# Nanobody design against a CheY-like chemotaxis protein

A helical leucine stands out in this site on a CheY-like chemotaxis protein from Sphingomonadales: the starting nanobody surrounds it with its framework and all three CDR loops. Other hydrophobic residues lie beside it, with acidic ones around the edge.

Target sequence: MCHVLVIEDEPLIAMLVADVAEIGGATSTVFAESEETAMIAARQMVPNVIVSDVDLKEGGRGPIAVAKIRDEFGPVPVIFVTGTPEDCEPCDYAHAILAKPMNEAAFLHAFAQVAPH

Starting nanobody: QVQLQESGGGLVQAGGSLRLSCAASGRTDSIQVMGWYRQAPGKEREFVATISWRGRTLYADSVKGRFTISRDNAKNTVYLQMNSLKPEDTAVYYCAAILVDYEDGGLIFAPGEFYWGQGTQVTVSS

The predicted pose of the binder on its target:
């Protein structure tokens, strides 16, 4: 079982990420577009892996949402996907920080390292 | 290259229905996700619905239960069935697509790099 939380405010991109995660072995995915909805989703079902954008609508920050989720539920593995990988803060806890446009093979490689066996 | 052509827009009374179509041509085997956005006068373009190659769907809350997205892979066509239309659904509806470029191990484009159709006007009168 591999439940993935996708934190991304652009729905077409979120959908693509979910599809690639399923190729990598995700058995369920849930979407969040904001810091608030990310926490709500995590409380409903704690994810095995988080895949997150860094910048969200209206000044929201993926790393802030993820840090709060990890504070509440423990060290869930995180893959960031961002147009500005050098500006990811706080991201020292991330398993991987991938650039946009995202390379599918690089994502699958990172995902395989953290997905449940 | 992919070209997207919308059709099916028009004028309809509130409570009515329309079916939009988006036909894709060109490098259609690289299309991974297609969807619909809309833009009302004086407003920013907003998401409506999307469908992936694997058949997963997602809807904006404002249209959930009233709109249905579907696809016909044989014709490279995506449809938006719009029921119970309201005046606030009045907008130009745009088809959008994301492609994966397999030459470099696949690329997922930023929103500004989506492929877009020209748009089709939907007007819902009260």
């Amino acid at each position: 079982m591999c439940h993935v939380l996708v934190i991304e405010d652009e729905p077409l991109i979120a959908m693509l990420v979910a599809d690639v995660a399923e190729i990598g072995g995700a058995t369920s995915t849930v979407f969040a577009e904001s810091e608030e909805t990310a926490m709500i989703a995590a409380r409903q079902m704690v994810p095995n892996v988080i895949v997150s954008d860094v910048d969200l609508k209206e000044g929201g920050r993926g790393p802030i949402a993820v840090a709060k989720i990890r504070d509440e539920f423990g060290p869930v593995p995180v893959i960031f996907v961002t147009g500005t990988p050098e500006d990811c803060e706080p991201c020292d806890y991330a398993h991987a920080i991938l650039a946009k446009p995202m390379n599918e093979a690089a994502f699958l490689h990172a995902f395989a390292q953290v997905a449940p066996h | 290259q992919v070209q997207l052509q919308e059709s099916g827009g028009g004028l309809v009374q509130a409570g009515g229905s329309l079916r939009l179509s988006c036909a894709a041509s060109g490098r259609t085997d690289s299309i991974q996700v297609m969807g619909w956005y809309r833009q009302a006068p004086g407003k920013e373009r907003e998401f409506v619905a999307t469908i992936s190659w694997r058949g997963r769907t997602l809807y904006a809350d404002s249209v959930k239960g009233r709109f249905t997205i579907s696809r016909d892979n044989a014709k490279n066509t995506v449809y938006l069935q719009m029921n119970s239309l309201k005046p606030e659904d009045t907008a130009v509806y745009y088809c959008a697509a994301i492609l994966v470029d397999y030459e470099d191990g696949g690329l997922i484009f930023a929103p500004g790099e989506f492929y877009w159709g020209q748009g089709t006007q939907v007007t819902v009168s009260s």

All structures and binding effects here are computed rather than measured, and may be mistaken. Numbering is sequential along each chain, with no antibody scheme.

Initially, binder Val33, Ile98 and Phe114 together cover target Leu12, Ile13, Met15 and Leu16. CDR2 meets target Asp19 and Glu22, while CDR3 pairs with the backbone of target Met102 and Glu104. Each candidate adds mutations to the baseline, the best nanobody so far, and they carry forward only if it becomes the new baseline.

## Candidate 1

With Arg54Tyr, Ile98Gly and Leu107Met, computed binding goes down. In CDR2, Tyr54 still rests on target Asp19 but cannot replace arginine's salt bridge to Glu22. In CDR3, Gly98 gives up the packing against target Leu12, Ile13 and Leu16. Binder Met107 gains contact with target Pro101 and Asn103, apparently too little to compensate.

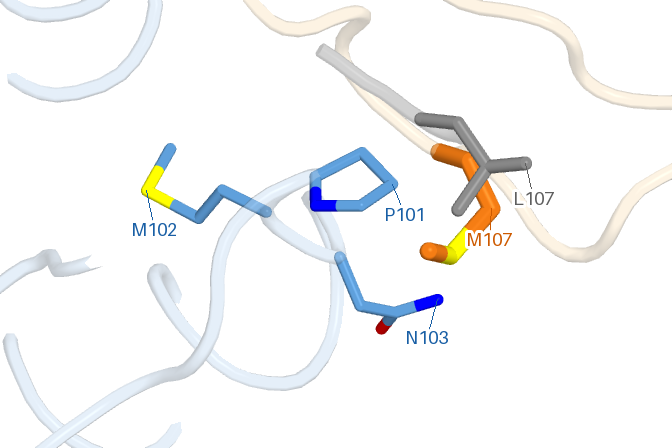
Leu107Met, with the old side chain gray, the new one orange, and target Pro101, Met102 and Asn103 blue. These views use one predicted model apiece and draw its polar contacts as dashes; a bond that most other predictions lack is treated as absent in the text.

## Candidate 2

Arg54Gly, Ile98Arg and Pro111Ala make predicted affinity fall sharply. Binder Gly54 loses hold of the acidic edge, and Ala111 in CDR3 leaves target Glu10 and Ile13. Binder Arg98 packs only against target Ile13 and brings a charge to a hydrophobic patch, which is probably costly.

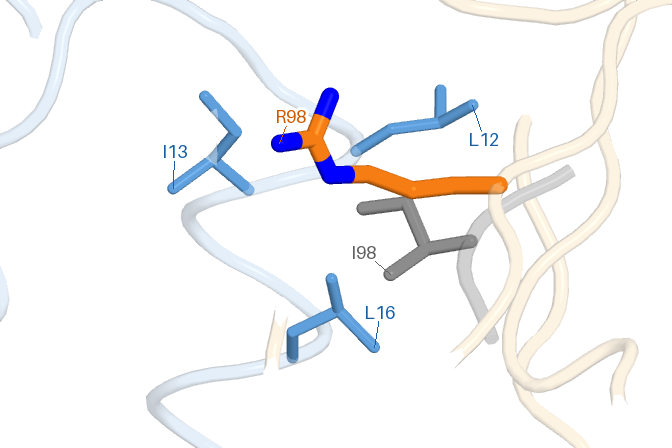
Ile98Arg beside target Leu12, Ile13 and Leu16.

## Candidate 3

The CDR3 mutations Glu103Asp, Ala110Tyr and Phe114Tyr leave computed binding about level. Binder Asp103 hydrogen-bonds to target Asn103, and binder Tyr110 leans on target Pro101. Binder Tyr114, with its added hydroxyl, bonds to target Glu10, but framework Tyr37 loses its own bond there. Binder Ile108 also loses its backbone bond to target Met102, so gains and losses seem to cancel.

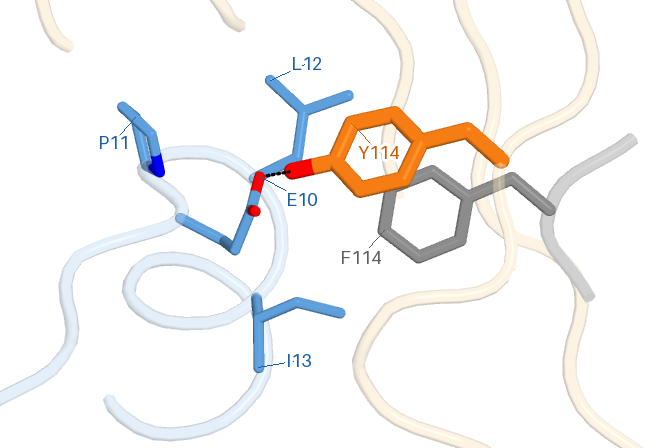
Phe114Tyr with target Glu10, Pro11, Leu12 and Ile13.

## Candidate 4

In CDR2, Thr50Leu, Arg54Tyr and Thr57Ile are expected to make little difference. The larger Leu50 extends the binder's packing to target Pro11, while position 57 still only grazes target Met15. Binder Tyr54 trades the salt bridge with target Glu22 for contact with Ile23. A new salt bridge from binder Arg56 to target Asp19 may offset that loss.

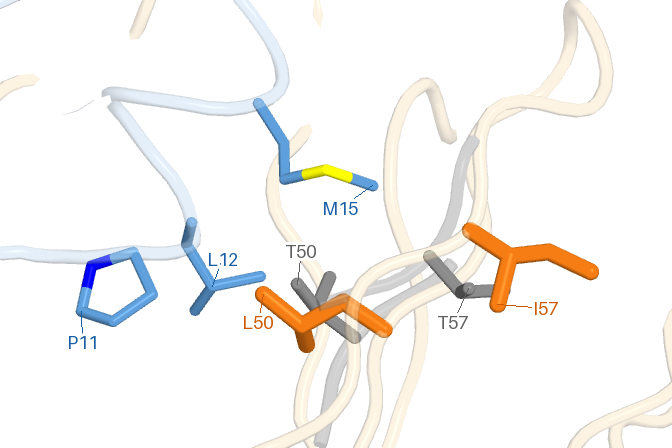
Thr50Leu and Thr57Ile near target Pro11, Leu12 and Met15.

## Candidate 5

Predicted affinity holds steady with Leu107Ala, Ile108Trp and Phe109Val. Binder Trp108 keeps the backbone bond to target Met102, and its broad ring reaches target Ile13 and Val17 as well as Leu16. Its shortened CDR3 neighbors had little contact to lose. The contacts do not explain why the extra packing brings no gain.

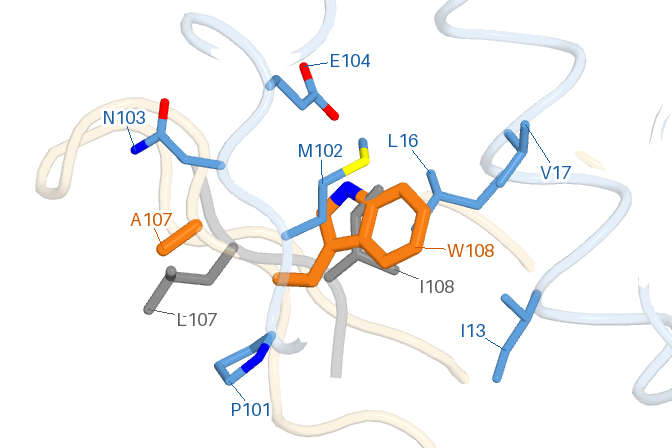
Ile108Trp and Leu107Ala with target Ile13, Leu16, Val17 and Pro101 through Glu104.

## Candidate 6

A nanobody carrying Arg54Leu, Arg56Asn and Phe114Tyr is predicted to bind about as well as the baseline. CDR2 exchanges salt bridges for hydrogen bonds: its Leu54 backbone bonds to target Asp19, and its Asn56 to target Asp19 and Glu22. Binder Tyr114 again replaces framework Tyr37 as the hydrogen-bond partner of target Glu10, and leaves target Ile13.

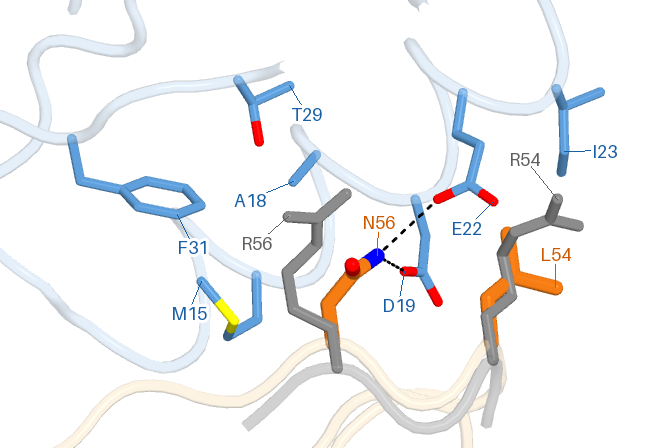
Arg56Asn and Arg54Leu among target Met15, Asp19, Glu22, Thr29 and Phe31.

## Candidate 7

Thr57Asn, Gly105Leu and Ile108Leu produce no clear change in computed binding. Binder position 57 remains peripheral. In CDR3, Leu108 shifts from target Leu16 and Met102 to Glu104 and loses its backbone pairing. A new backbone hydrogen bond from binder Leu105 to target Asn103 may help balance this.

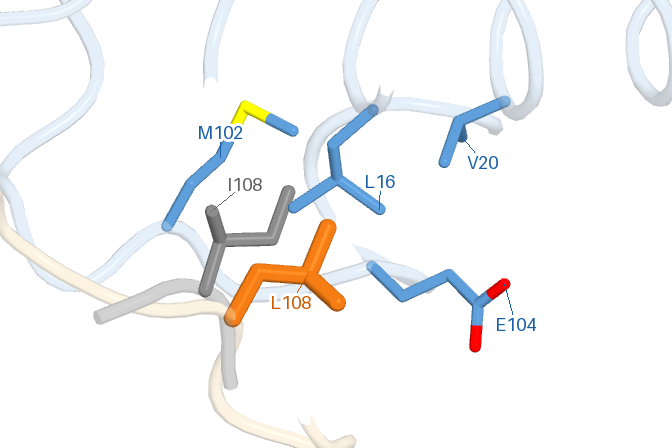
Ile108Leu alongside target Leu16, Val20, Met102 and Glu104.

## Candidate 8

Gly35Leu, Ser52Phe and Phe109Tyr are expected to reduce affinity greatly. The nanobody cannot be placed reliably, so only the old contacts offer clues. Gly35 in CDR1 lies just within reach of target Leu12, and Ser52 in CDR2 sits against target Met15 while hydrogen-bonding to Asp19. Bulk at either small position could crowd the helix.

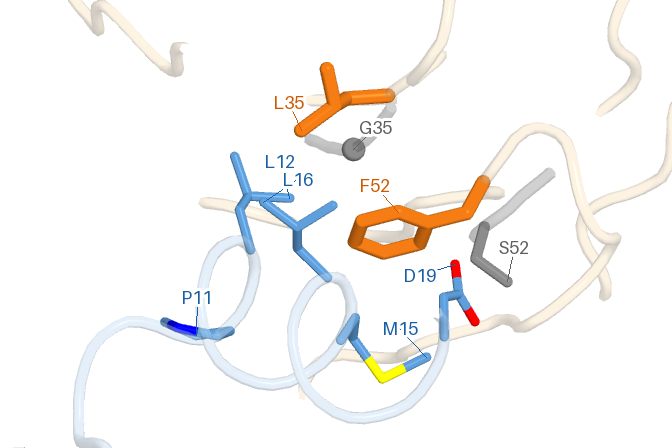
Ser52Phe and Gly35Leu with target Leu12, Met15, Leu16 and Asp19.

## Candidate 9

With Ala110Phe, Pro111Leu and Gly112Thr, predicted affinity rises, and this candidate becomes the baseline. Where proline lay against target Glu10 and Ile13, binder Leu111 spans target Ile13, Leu16, Lys100 and Met102, a largely nonpolar surface suited to leucine. Binder Thr112 also meets target Lys100, while binder Phe110 only brushes target Pro101.

Replacing a proline and a glycine probably reshapes CDR3, since its Ile108 lets go of target Leu16 and Met102. No single mutation can be given the credit.

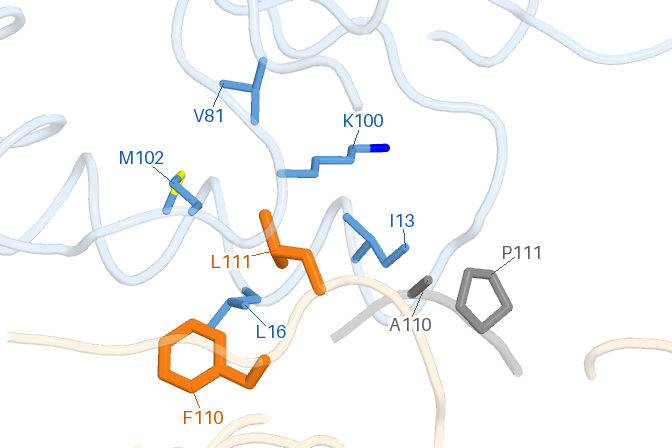
Pro111Leu and Ala110Phe near target Ile13, Leu16, Val81, Lys100 and Met102, with the old binder laid onto the new pose.

## Candidate 10

Adding Ala96Phe, Ile108Leu and Phe109Met sends computed binding far down, and no dependable complex emerges. Binder positions 108 and 109 touch the target only lightly in the baseline, and Ile108Leu is tolerated in candidate 7. That casts suspicion on binder Phe96, whose ring may not fit where alanine just reaches target Leu12.

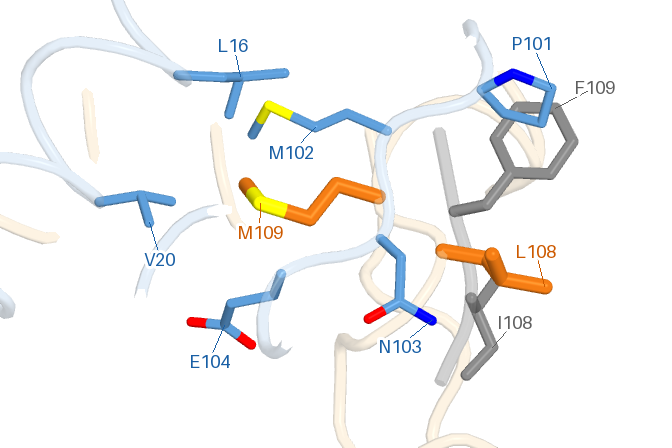
Phe109Met and Ile108Leu with target Leu16, Val20 and Pro101 through Glu104.

## Candidate 11

Gly35Glu, Thr50Met and Leu107Thr are expected to hurt badly. The binding geometry is too uncertain to read new contacts. In the baseline, binder Thr50 lies against target Leu12 and Met15, and binder Leu107 against target Glu104. As in candidate 8, enlarging binder Gly35 may leave too little room for target Leu12, here with the added cost of burying a charge.

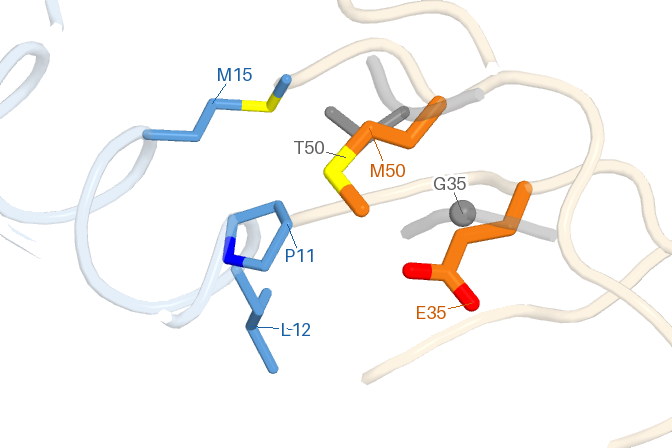
Thr50Met and Gly35Glu beside target Pro11, Leu12 and Met15.

## Candidate 12

The combination of Arg54Leu, Arg56Asn and Leu107Arg is predicted to bind better and becomes the baseline. Binder Arg107 keeps leucine's packing against target Glu104 and adds both a salt bridge and a backbone hydrogen bond to it. In CDR2, Leu54 and Asn56 again replace salt bridges with hydrogen bonds at target Asp19 and Glu22.

That pair also appears in the neutral candidate 6, which suggests that binder Arg107 contributes. However, the baseline and the third mutation both differ, so its effect is not isolated.

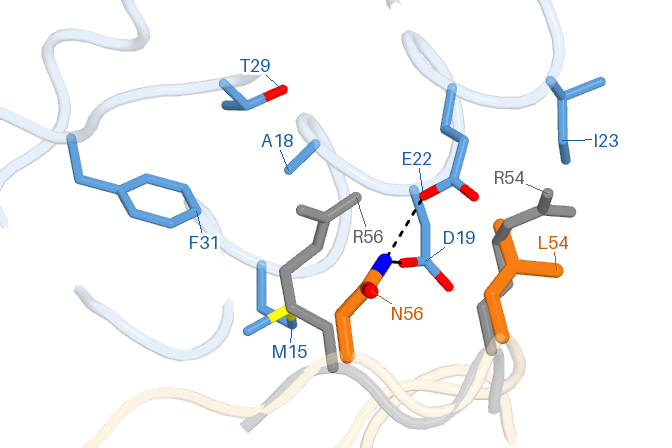
Arg56Asn and Arg54Leu facing target Met15, Ala18, Asp19, Glu22 and Thr29.

## Candidate 13

Ile98Leu, Phe109Trp and Phe114Tyr are expected to reduce affinity. In the current baseline, binder Phe109 nestles among target Leu16, Val20, Met102 and Glu104 and pairs with the Met102 backbone. Tryptophan preserves all of this, so the cost more likely lies elsewhere. Binder Leu98 loses target Leu16, while binder Tyr114 leaves target Ile13 and again takes over framework Tyr37's bond to target Glu10.

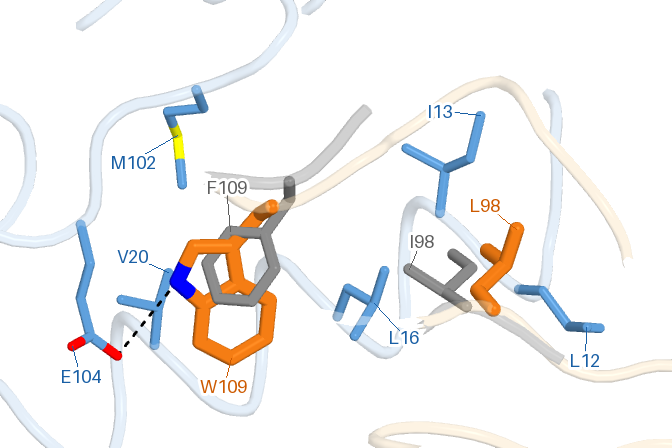
Phe109Trp and Ile98Leu among target Leu12, Ile13, Leu16, Val20, Met102 and Glu104.

## Candidate 14

Computed binding stays about the same with Leu58Ser, Arg107Ser and Phe114Leu. In CDR2, Ser58 gives up packing against target Pro11 and Phe31. Binder Ser107 loses the bonds to target Glu104, and binder Leu114 keeps target Glu10 and Leu12 but not Ile13. Other residues may compensate: binder Ile108 takes up backbone pairing with target Glu104, and binder Phe47 and Thr50 settle against target Leu12.

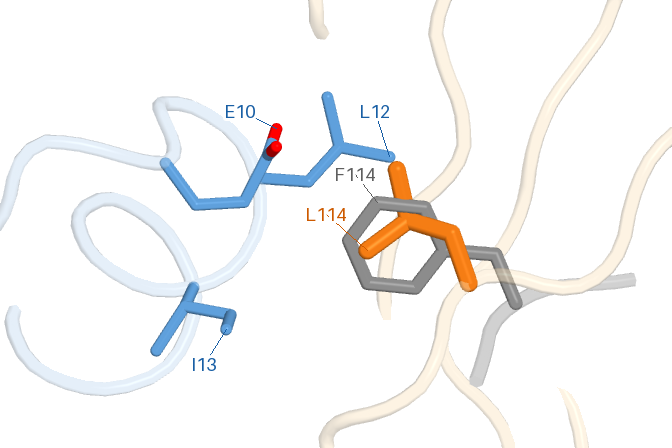
Phe114Leu next to target Glu10, Leu12 and Ile13.

## Candidate 15

With Ser52Glu, Asn56Asp and Phe114Leu, predicted affinity falls steeply. Hydrogen-bond partners of the acidic edge become acids themselves: binder Glu52 sits near target Asp19, and binder Asp56 near target Asp19 and Glu22. Charge repulsion is the likely cause, since binder Leu114 makes the same contacts as in the neutral candidate 14.

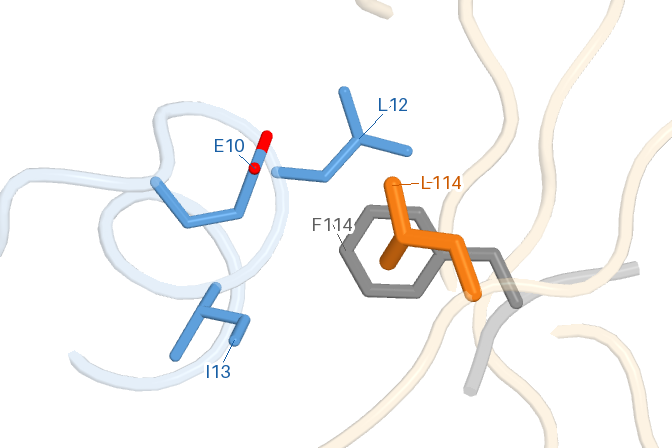
Phe114Leu with target Glu10, Leu12 and Ile13.

## Candidate 16

The candidate with Ile98Tyr, Leu111Met and Phe114Val is predicted to bind far worse. Binder Tyr98 still covers target Leu12, Ile13 and Leu16, but binder Met111 leaves target Ile13 and Lys100. Short Val114 in the binder only skims target Leu12, losing Glu10 and Ile13. CDR3's cover of the helix thins, plausibly explaining the drop, though tyrosine's bulk may also contribute.

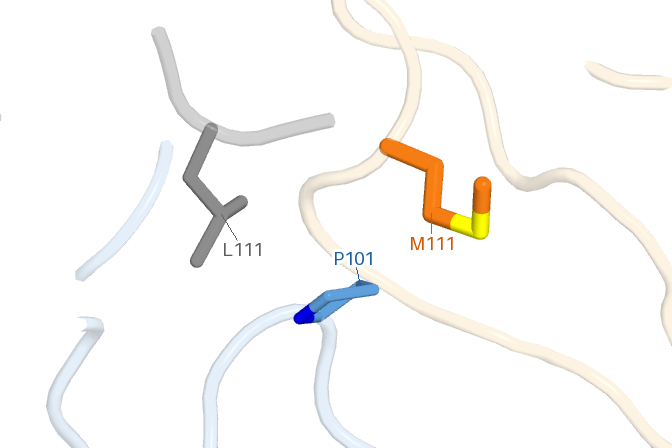
Leu111Met near target Pro101, with the old binder laid onto the new pose.

## Candidate 17

Computed binding goes down with Ser52Ala, Phe109Thr and Phe114Ile. Binder Ala52 lacks the hydroxyl that bonds to target Asp19. Binder Thr109 meets only target Pro101, although its neighbor Phe110 takes over target Leu16, Val20 and the Met102 backbone bond. Binder Ile114 retains only target Glu10, and binder Ile98 loses target Ile13 and Leu16, so the loop's adjustment appears insufficient.

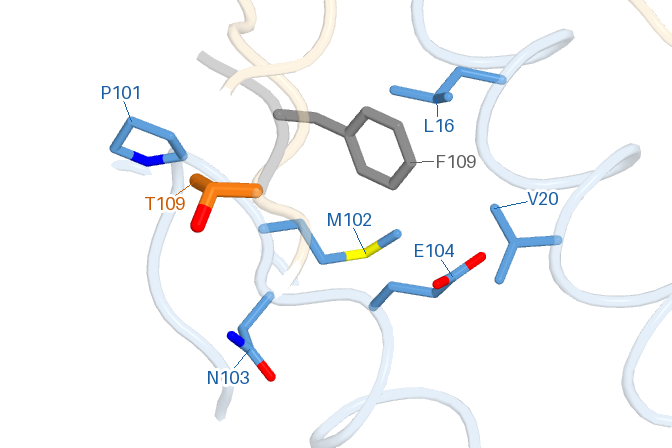
Phe109Thr beside target Leu16, Val20 and Pro101 through Glu104.

## The resulting design

Candidate 12 is the best overall, with a confidently modelled interface and far better predicted binding than the start. It carries Ala110Phe, Pro111Leu and Gly112Thr from candidate 9, plus Arg54Leu, Arg56Asn and Leu107Arg.

Final nanobody: QVQLQESGGGLVQAGGSLRLSCAASGRTDSIQVMGWYRQAPGKEREFVATISWLGNTLYADSVKGRFTISRDNAKNTVYLQMNSLKPEDTAVYYCAAILVDYEDGGRIFFLTEFYWGQGTQVTVSS

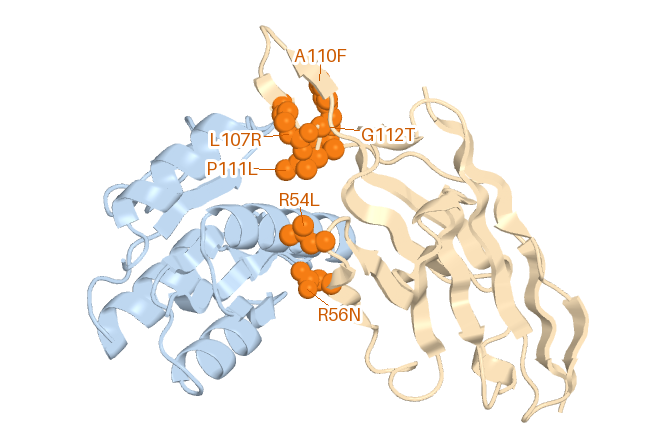
The whole final complex, with the target pale blue, the binder pale orange and side chains that differ from the start as orange spheres.

## What this target wants from a binder

Because the mutations come in groups, preferences at single positions are inferences. At the center, the predictions favor close hydrophobic cover of target Leu12, Ile13, Met15 and Leu16, shared among binder Val33, Ile98, Leu111 and Phe114, with framework Tyr37 bonding to target Glu10. Leucine can be tolerated at binder position 114, while tyrosine shows no advantage.

Along target Lys100 through Glu104, they favor a CDR3 that pairs with the backbone and sets a large nonpolar side chain, such as its Phe109, against target Leu16 and Val20. Binder Arg107 complements target Glu104 but appears replaceable. Opposite target Asp19 and Glu22, they favor hydrogen-bond donors such as binder Ser52 and Asn56, and positive charge is optional.

The predictions argue against acids at binder positions 52 and 56, bulk at the small positions 35, 52 and 96, glycine or arginine at 98, and combinations that pull positions 98, 111 and 114 away from the target's hydrophobic helix.